# Editing a minibinder against a bacterial response regulatory domain

The binder covers a largely hydrophobic stretch of helical surface, bordered by loops that offer acidic side chains and exposed backbone. This surface belongs to the target, a bacterial response regulatory domain-containing protein.

Target sequence: MASRSVRRKVLVVEDDEMLQELYRQLLEMLGYDSVVLGRAEEAIQALSTEAVDGVILDLVVPRETGLPVHEWIAQNRPELLRKTILASGDFTHPEIRSFTARHDVPKLVKPFGLADLSDILARLFGGPADPPGA

Starting binder, 65 residues: SERVRRLEGTVAQLAITLGDLIAAVPVPGPSAEEQAALAAKVAPTLRRAIRELEEEIRRERRRRQ

The two are predicted to dock like this:
Amino acid sequence: MASRSVRRKVLVVEDDEMLQELYRQLLEMLGYDSVVLGRAEEAIQALSTEAVDGVILDLVVPRETGLPVHEWIAQNRPELLRKTILASGDFTHPEIRSFTARHDVPKLVKPFGLADLSDILARLFGGPADPPGA
Amino acid sequence: SERVRRLEGTVAQLAITLGDLIAAVPVPGPSAEEQAALAAKVAPTLRRAIRELEEEIRRERRRRQ
């Protein structure tokens, strides 16, 4: 029986360019493909045209780059909701709290450690797929 | 202030990530050598970014005093 190994692909929405590059490097090291974008409209376009296995939304109030993407997922790709991680330094903020009251979503409290990121990805996806061959 | 809090959050995230890579915090997949290689690759850029952000935090605090 031939087994095809496909790496899990994670979309990340993060508006800080330094943190964007950090996400790319960390996800690659952990064995995931990634699409890392800074704006909600870019992320929505990517979700409309690409298959992704999960999403990390970095919530920066007052920019709200992640919340519009989550609303779009809820409306257009609801099967991804349980694989959509909200990353925030303050889940008590009224806008974020109101949003999470409507959705039971995985949360990543910033600042997070490498193990926290690895654990939540493994929990949601069962880990990265092995790459095909060597 | 809100700006200072955001800058501090970014500094904290960069610092924790770099520290975890240097210490080779155990995670499934990458070896300690792979984590160390990534740490070496990103450390100069991250240390510079942290320093610049810490100076911005100090500037913002001085403006408010």

Two binder helices and their connecting loop form the interface. Target residues are always labelled as such, and all others are the binder's. Each effect comes from assessing a predicted interface, so structures and outcomes alike are computed, not measured. Every variant is compared with the baseline, the best design so far.

## p.Ile16Thr and p.Thr45His

Ile16, in the first helix, rests on target Pro111, while Thr45, in the second, meets target Met18. What happens with threonine and histidine in their places?

Result: The prediction is about the same, and the baseline stays. Thr16 only grazes the target and His45 makes no lasting contact. A new hydrogen bond from Thr10 to target Asp16 may compensate.

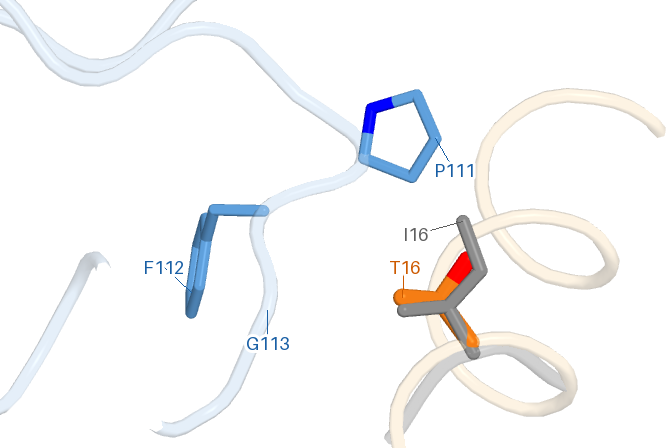
Close-up of p.Ile16Thr beside target Pro111, Phe112 and Gly113, with the old side chain gray, the new one orange and target residues blue. Each close-up shows one of several predicted models, with close polar atoms joined by dashes; the description keeps to bonds found in a majority of the models.

## p.Thr17Ile and p.Ser31Thr

First-helix Thr17 lies against target Leu22 and Leu26, and loop residue Ser31 has no steady partner. What do isoleucine and threonine do here?

Result: The predicted effect is positive, and both edits enter the baseline. Ile17 keeps both leucine contacts and adds target Gly113, while Thr31 stays unengaged. Fuller packing may help, but neither edit is tested alone.

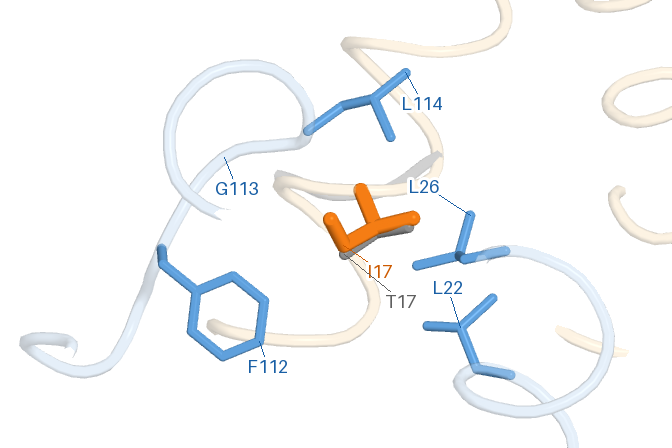
The p.Thr17Ile edit among target Leu22, Leu26 and Gly113.

## p.Ile17Ser and p.Ala49Phe

Ile17 touches target Leu22, Leu26 and Gly113, and second-helix Ala49 touches target Met18. What if the first shrinks and the second grows?

Result: Predicted binding hardly moves, so the baseline stands. Ser17 retains only target Leu22, and Phe49 stays on target Met18. New packing elsewhere, including Val42 against target Gln25, may offset the losses.

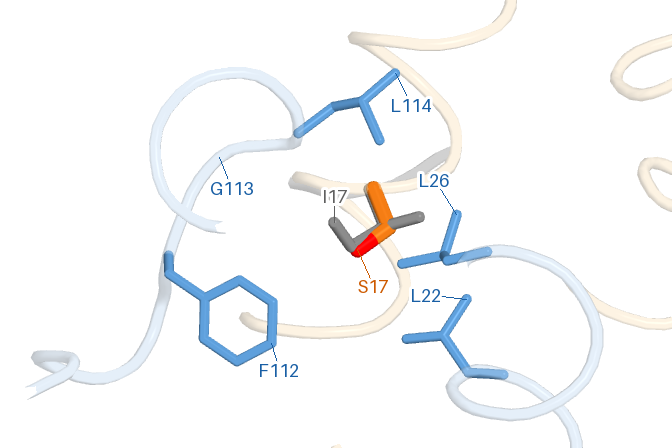
The p.Ile17Ser edit near target Leu22, Leu26 and Gly113.

## p.Arg6Lys and p.Asp20Ala

In the first helix, Arg6 forms a salt bridge with target Asp15 and touches target Val60, while Asp20 hydrogen-bonds to the backbone of target Leu114. How do lysine and alanine compare?

Result: This is a far poorer predicted binder. Lys6 preserves both contacts, but Ala20 cannot make the hydrogen bond, and Leu21 and Gln35 lose their packing. The missing bond is the likelier cause, though it is not isolated.

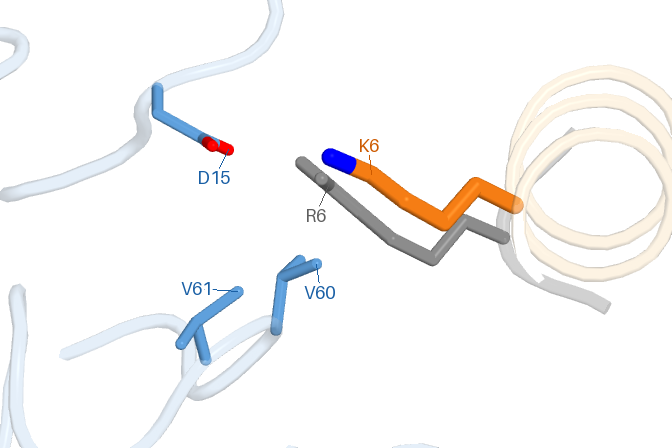
The p.Arg6Lys edit beside target Asp15, Val60 and Val61.

## p.Ala40Val and p.Ala43Glu

Neither of these second-helix alanines holds a contact with the target. What follows from adding a branched side chain and a charge?

Result: The predicted effect is neutral, and neither edit is kept. Both new side chains also stay clear of the target, which probably explains it.

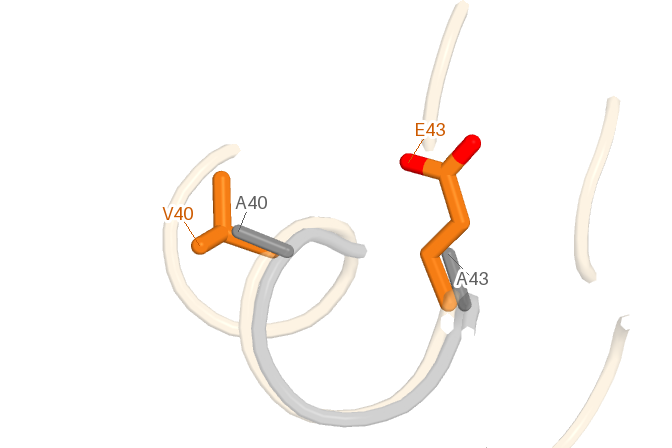
The p.Ala40Val and p.Ala43Glu edits, with no target residue close enough to draw.

## p.Ile17Asn and p.Gln35Met

Ile17 sits against target Leu22, Leu26 and Gly113, and second-helix Gln35 against target Met29. What if the first turns polar and the second hydrophobic?

Result: The variant is a better predicted binder and becomes the baseline. Asn17 keeps the leucine contacts while its amide hydrogen-bonds to the backbone of target Phe112. Met35 only brushes target Met29 and Leu114, and Thr10 gains a hydrogen bond to target Asp16. The new bonds may contribute, but either edit could be responsible.

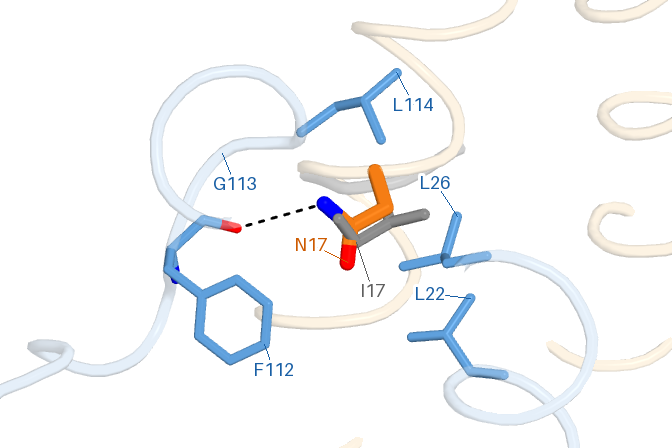
The p.Ile17Asn edit with target Leu22, Leu26 and Phe112.

## p.Asn17Val and p.Ala24Gly

Asn17 bonds to the backbone of target Phe112, whereas loop residue Ala24 has no regular contact. How do valine and glycine fare?

Result: Little changes in the prediction, and the baseline is retained. Val17 loses the hydrogen bond but still meets target Leu22 and Leu26, and Met35 settles against target Leu114. The bond seems dispensable in this setting.

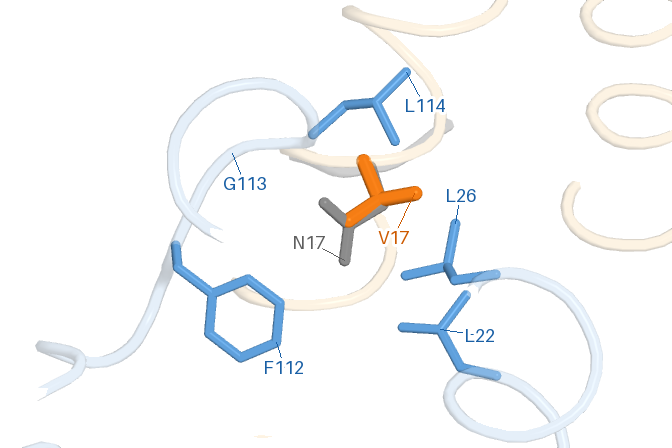
The p.Asn17Val edit beside target Leu22, Leu26 and Phe112.

## p.Ile16Met and p.Val27Tyr

Ile16 covers target Pro111, and loop residue Val27 nestles among target Leu30, Leu114, Ala115 and Ser118. What do longer side chains bring?

Result: The predicted effect is negative. Met16 adds target Gly113. Tyr27 hydrogen-bonds to the backbone of target Ala115 but gives up target Leu30 and Ser118, suggesting that compact valine fits this patch better than a ring.

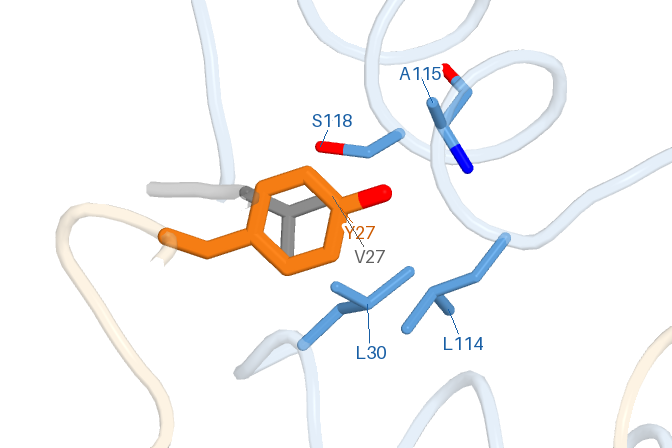
The p.Val27Tyr edit among target Leu30, Leu114, Ala115 and Ser118.

## p.Asn17Val and p.Met35Gln

Asn17 bonds to target Phe112, and Met35 lightly touches target Met29 and Leu114. What happens when valine at 17 is paired with the original glutamine at 35?

Result: Predicted binding is far poorer. Val17 again loses the bond, Gln35 lies against target Met29, and Thr10 and Thr45 leave target Met18. Since Val17 is tolerated alongside Gly24 and Met35, suspicion falls on losing methionine or on the combination, although Met35's faint contacts do not explain why.

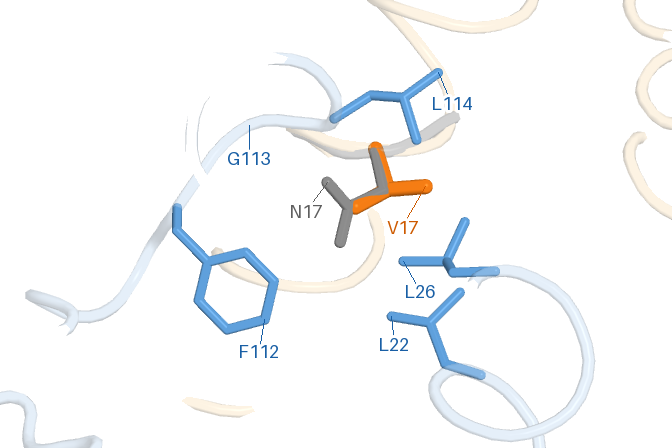
The p.Asn17Val edit near target Leu22, Leu26 and Phe112.

## p.Val25Thr and p.Ala49Arg

Loop residue Val25 skims target Ala115, and Ala49 meets target Met18. What do a hydroxyl and a positive charge change?

Result: A poorer predicted binder emerges. Thr25 keeps the faint contact, while Arg49 adds a salt bridge to target Asp16. Thr10 loses its hydrogen bond to that same aspartate, so the bridge may displace a useful interaction.

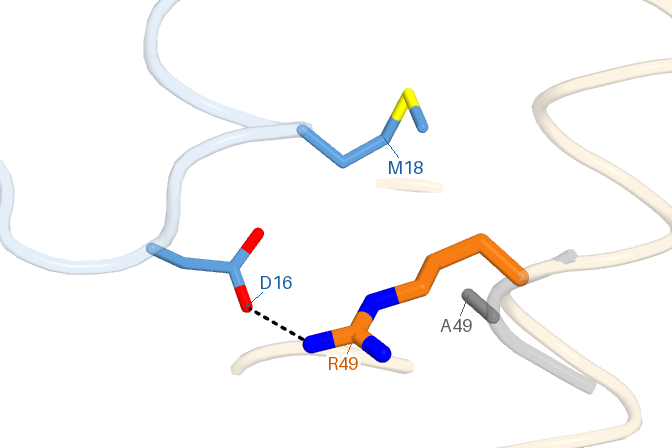
The p.Ala49Arg edit beside target Asp16 and Met18.

## p.Leu7Val and p.Pro28Tyr

First-helix Leu7 has no stable contact, and loop residue Pro28 just reaches target Leu30 and Ser118. How do valine and tyrosine behave here?

Result: The predicted effect is strongly negative. Neither new residue engages the target, and Val27 loses target Leu114, Ala115 and Ser118. Proline's rigid ring may be holding its neighbour in place.

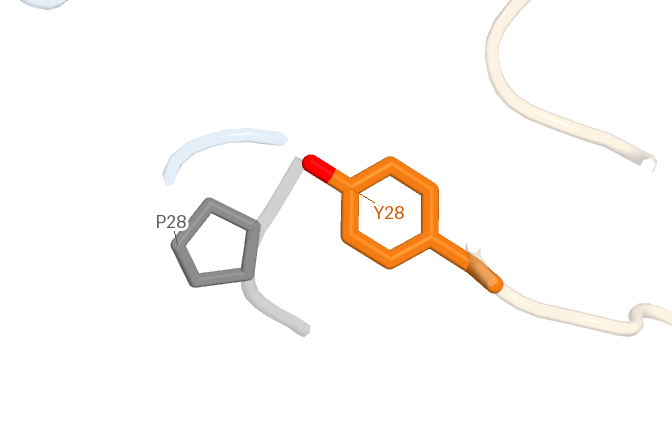
The p.Pro28Tyr edit, with the old binder laid onto the new pose and no target residue near enough to draw.

## p.Leu7Ile and p.Thr10Val

Leu7 is unengaged, while first-helix Thr10 hydrogen-bonds to target Asp16 and touches target Met18 and Leu19. What comes of hydrophobic replacements of similar size?

Result: The prediction stays roughly level, leaving the baseline in place. Ile7 remains unengaged, and Val10 keeps the packing without the bond. Arg6 also loses its salt bridge to target Asp15, so shape may matter more here than polar pairing.

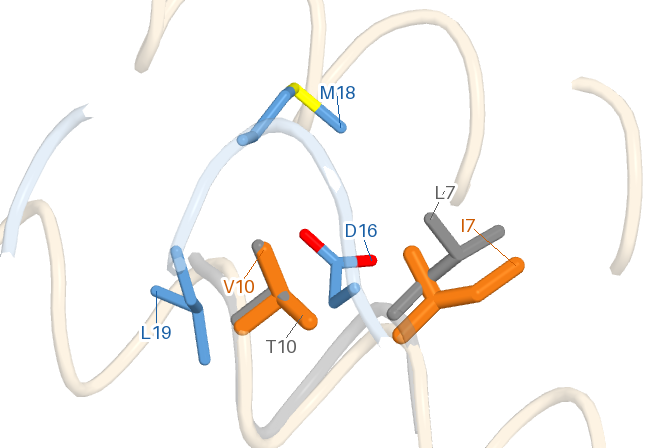
The p.Thr10Val and p.Leu7Ile edits with target Asp16, Met18 and Leu19.

## p.Leu14Asp and p.Ile16Val

In the first helix, Leu14 leans on target Leu22 and Ile16 on target Pro111. What if one becomes acidic and the other shorter?

Result: This variant is a much poorer predicted binder, with no reliable placement on the target. New contacts cannot be read, but burying a charge against leucine is a plausible cost.

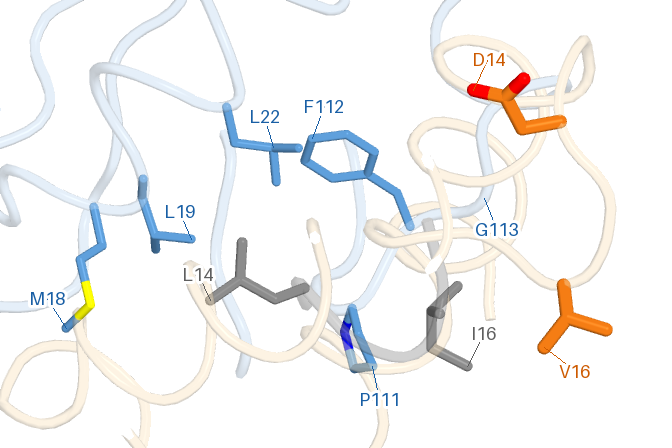
The p.Ile16Val and p.Leu14Asp edits laid onto the earlier design's pose, near target Leu19, Leu22 and Pro111.

## p.Thr10Tyr and p.Leu21Trp

Thr10 contacts target Asp16, Met18 and Leu19, and Leu21, further along the helix, contacts target Met29. What do two aromatic rings do?

Result: The predicted effect is sharply negative, and the binder's position becomes uncertain. One or both rings may be too bulky for this face.

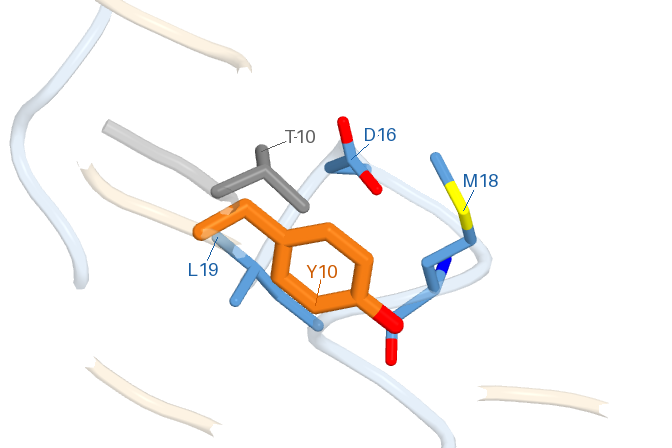
The p.Thr10Tyr edit beside target Asp16, Met18 and Leu19.

## p.Gln13Trp and p.Ile16Tyr

First-helix Gln13 touches target Leu19, Pro111 and Phe112, hydrogen-bonding to the backbone of the last. Ile16 shares target Pro111. How do aromatics fare around this proline?

Result: Predicted binding is much poorer, and no trustworthy arrangement of the complex emerges. Crowding, loss of the glutamine's bond, or both could account for it.

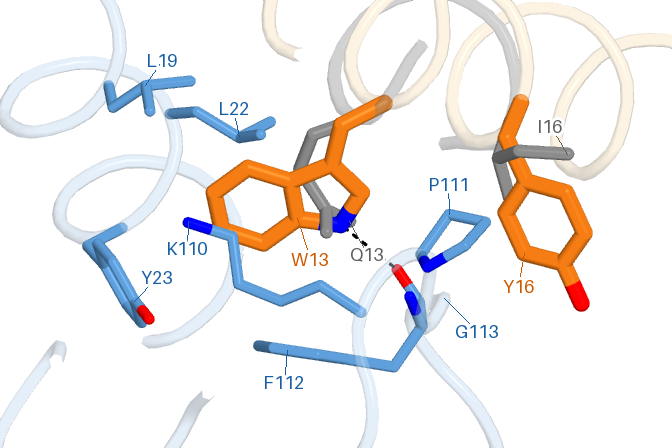
The p.Gln13Trp and p.Ile16Tyr edits near target Leu19, Pro111 and Phe112.

## p.Asp20Arg and p.Pro28Ser

Asp20 bonds to the backbone of target Leu114, and Pro28 grazes target Leu30 and Ser118. What follows a charge reversal and a more flexible loop residue?

Result: The predicted effect is large and negative. Arg20 trades the backbone bond for a salt bridge with target Asp116, Ser28 has no steady partner, and Val27 loses target Leu114, Ala115 and Ser118. Either edit could loosen this region.

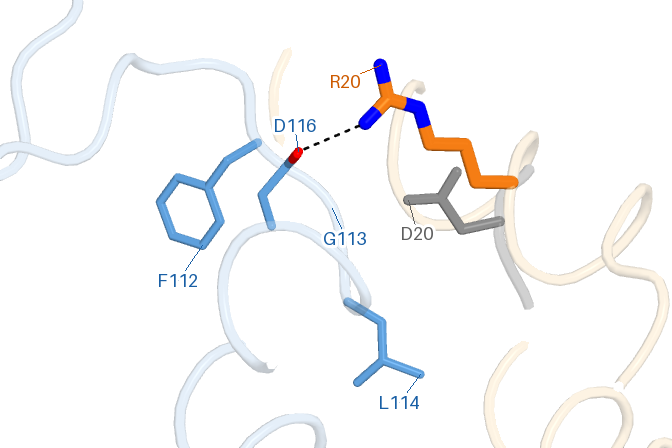
The p.Asp20Arg edit beside target Leu114 and Asp116.

## p.Val25Met and p.Pro28Gln

Both loop residues make only glancing contact, Val25 with target Ala115 and Pro28 with target Leu30 and Ser118. What do longer, flexible side chains do?

Result: The variant is a far poorer predicted binder. Neither replacement holds a contact, and Val27 slips from target Ala115 and Ser118. This again suggests that Pro28 shapes the loop, though it is never edited alone.

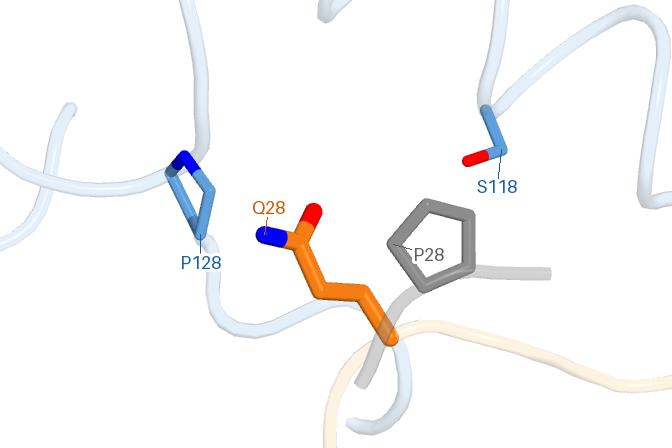
The p.Pro28Gln edit with target Ser118 and Pro128.

## The design carrying p.Thr17Asn, p.Ser31Thr and p.Gln35Met

The last baseline is the best overall, a far better predicted binder than the start, with a confidently modelled interface.

Final sequence: SERVRRLEGTVAQLAINLGDLIAAVPVPGPTAEEMAALAAKVAPTLRRAIRELEEEIRRERRRRQ

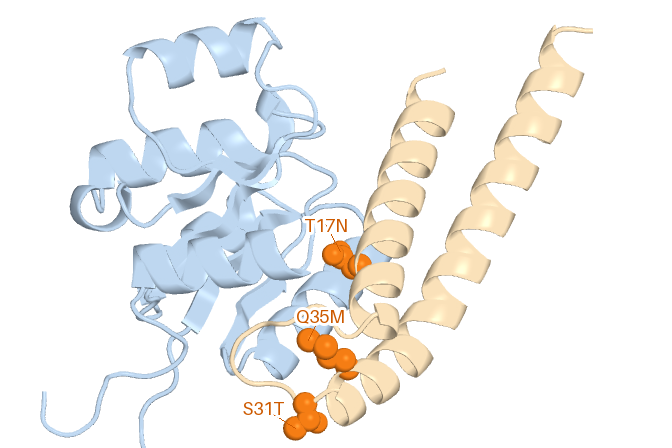
The whole final complex, with the target pale blue, the binder pale orange and side chains that differ from the start as orange spheres.

## What does this target want from a binder?

The predictions favor a first helix that combines hydrophobic packing with hydrogen bonds to exposed backbone. Gln13 and Asp20 supply polar groups for target Phe112 and Leu114, while aliphatic Leu14, Ile16 and Leu21 cover target Leu22, Pro111 and Met29. Position 10 suits compact threonine or valine, and position 17 accepts several modestly sized side chains, with Asn17 and Met35 a favored pairing. In the loop, the predictions prefer small, hydrophobic Val27 beside rigid Pro28. The second helix adds packing, from Leu38 on target Met29 to Ala49 on target Met18.

Because the edits come in pairs, the cautions are inferences. The predictions disfavor crowding the first helix's contact face with aromatics, placing a charge at 14, and replacing Asp20 or Pro28. They also give no reason to pursue a new salt bridge at the expense of existing contacts.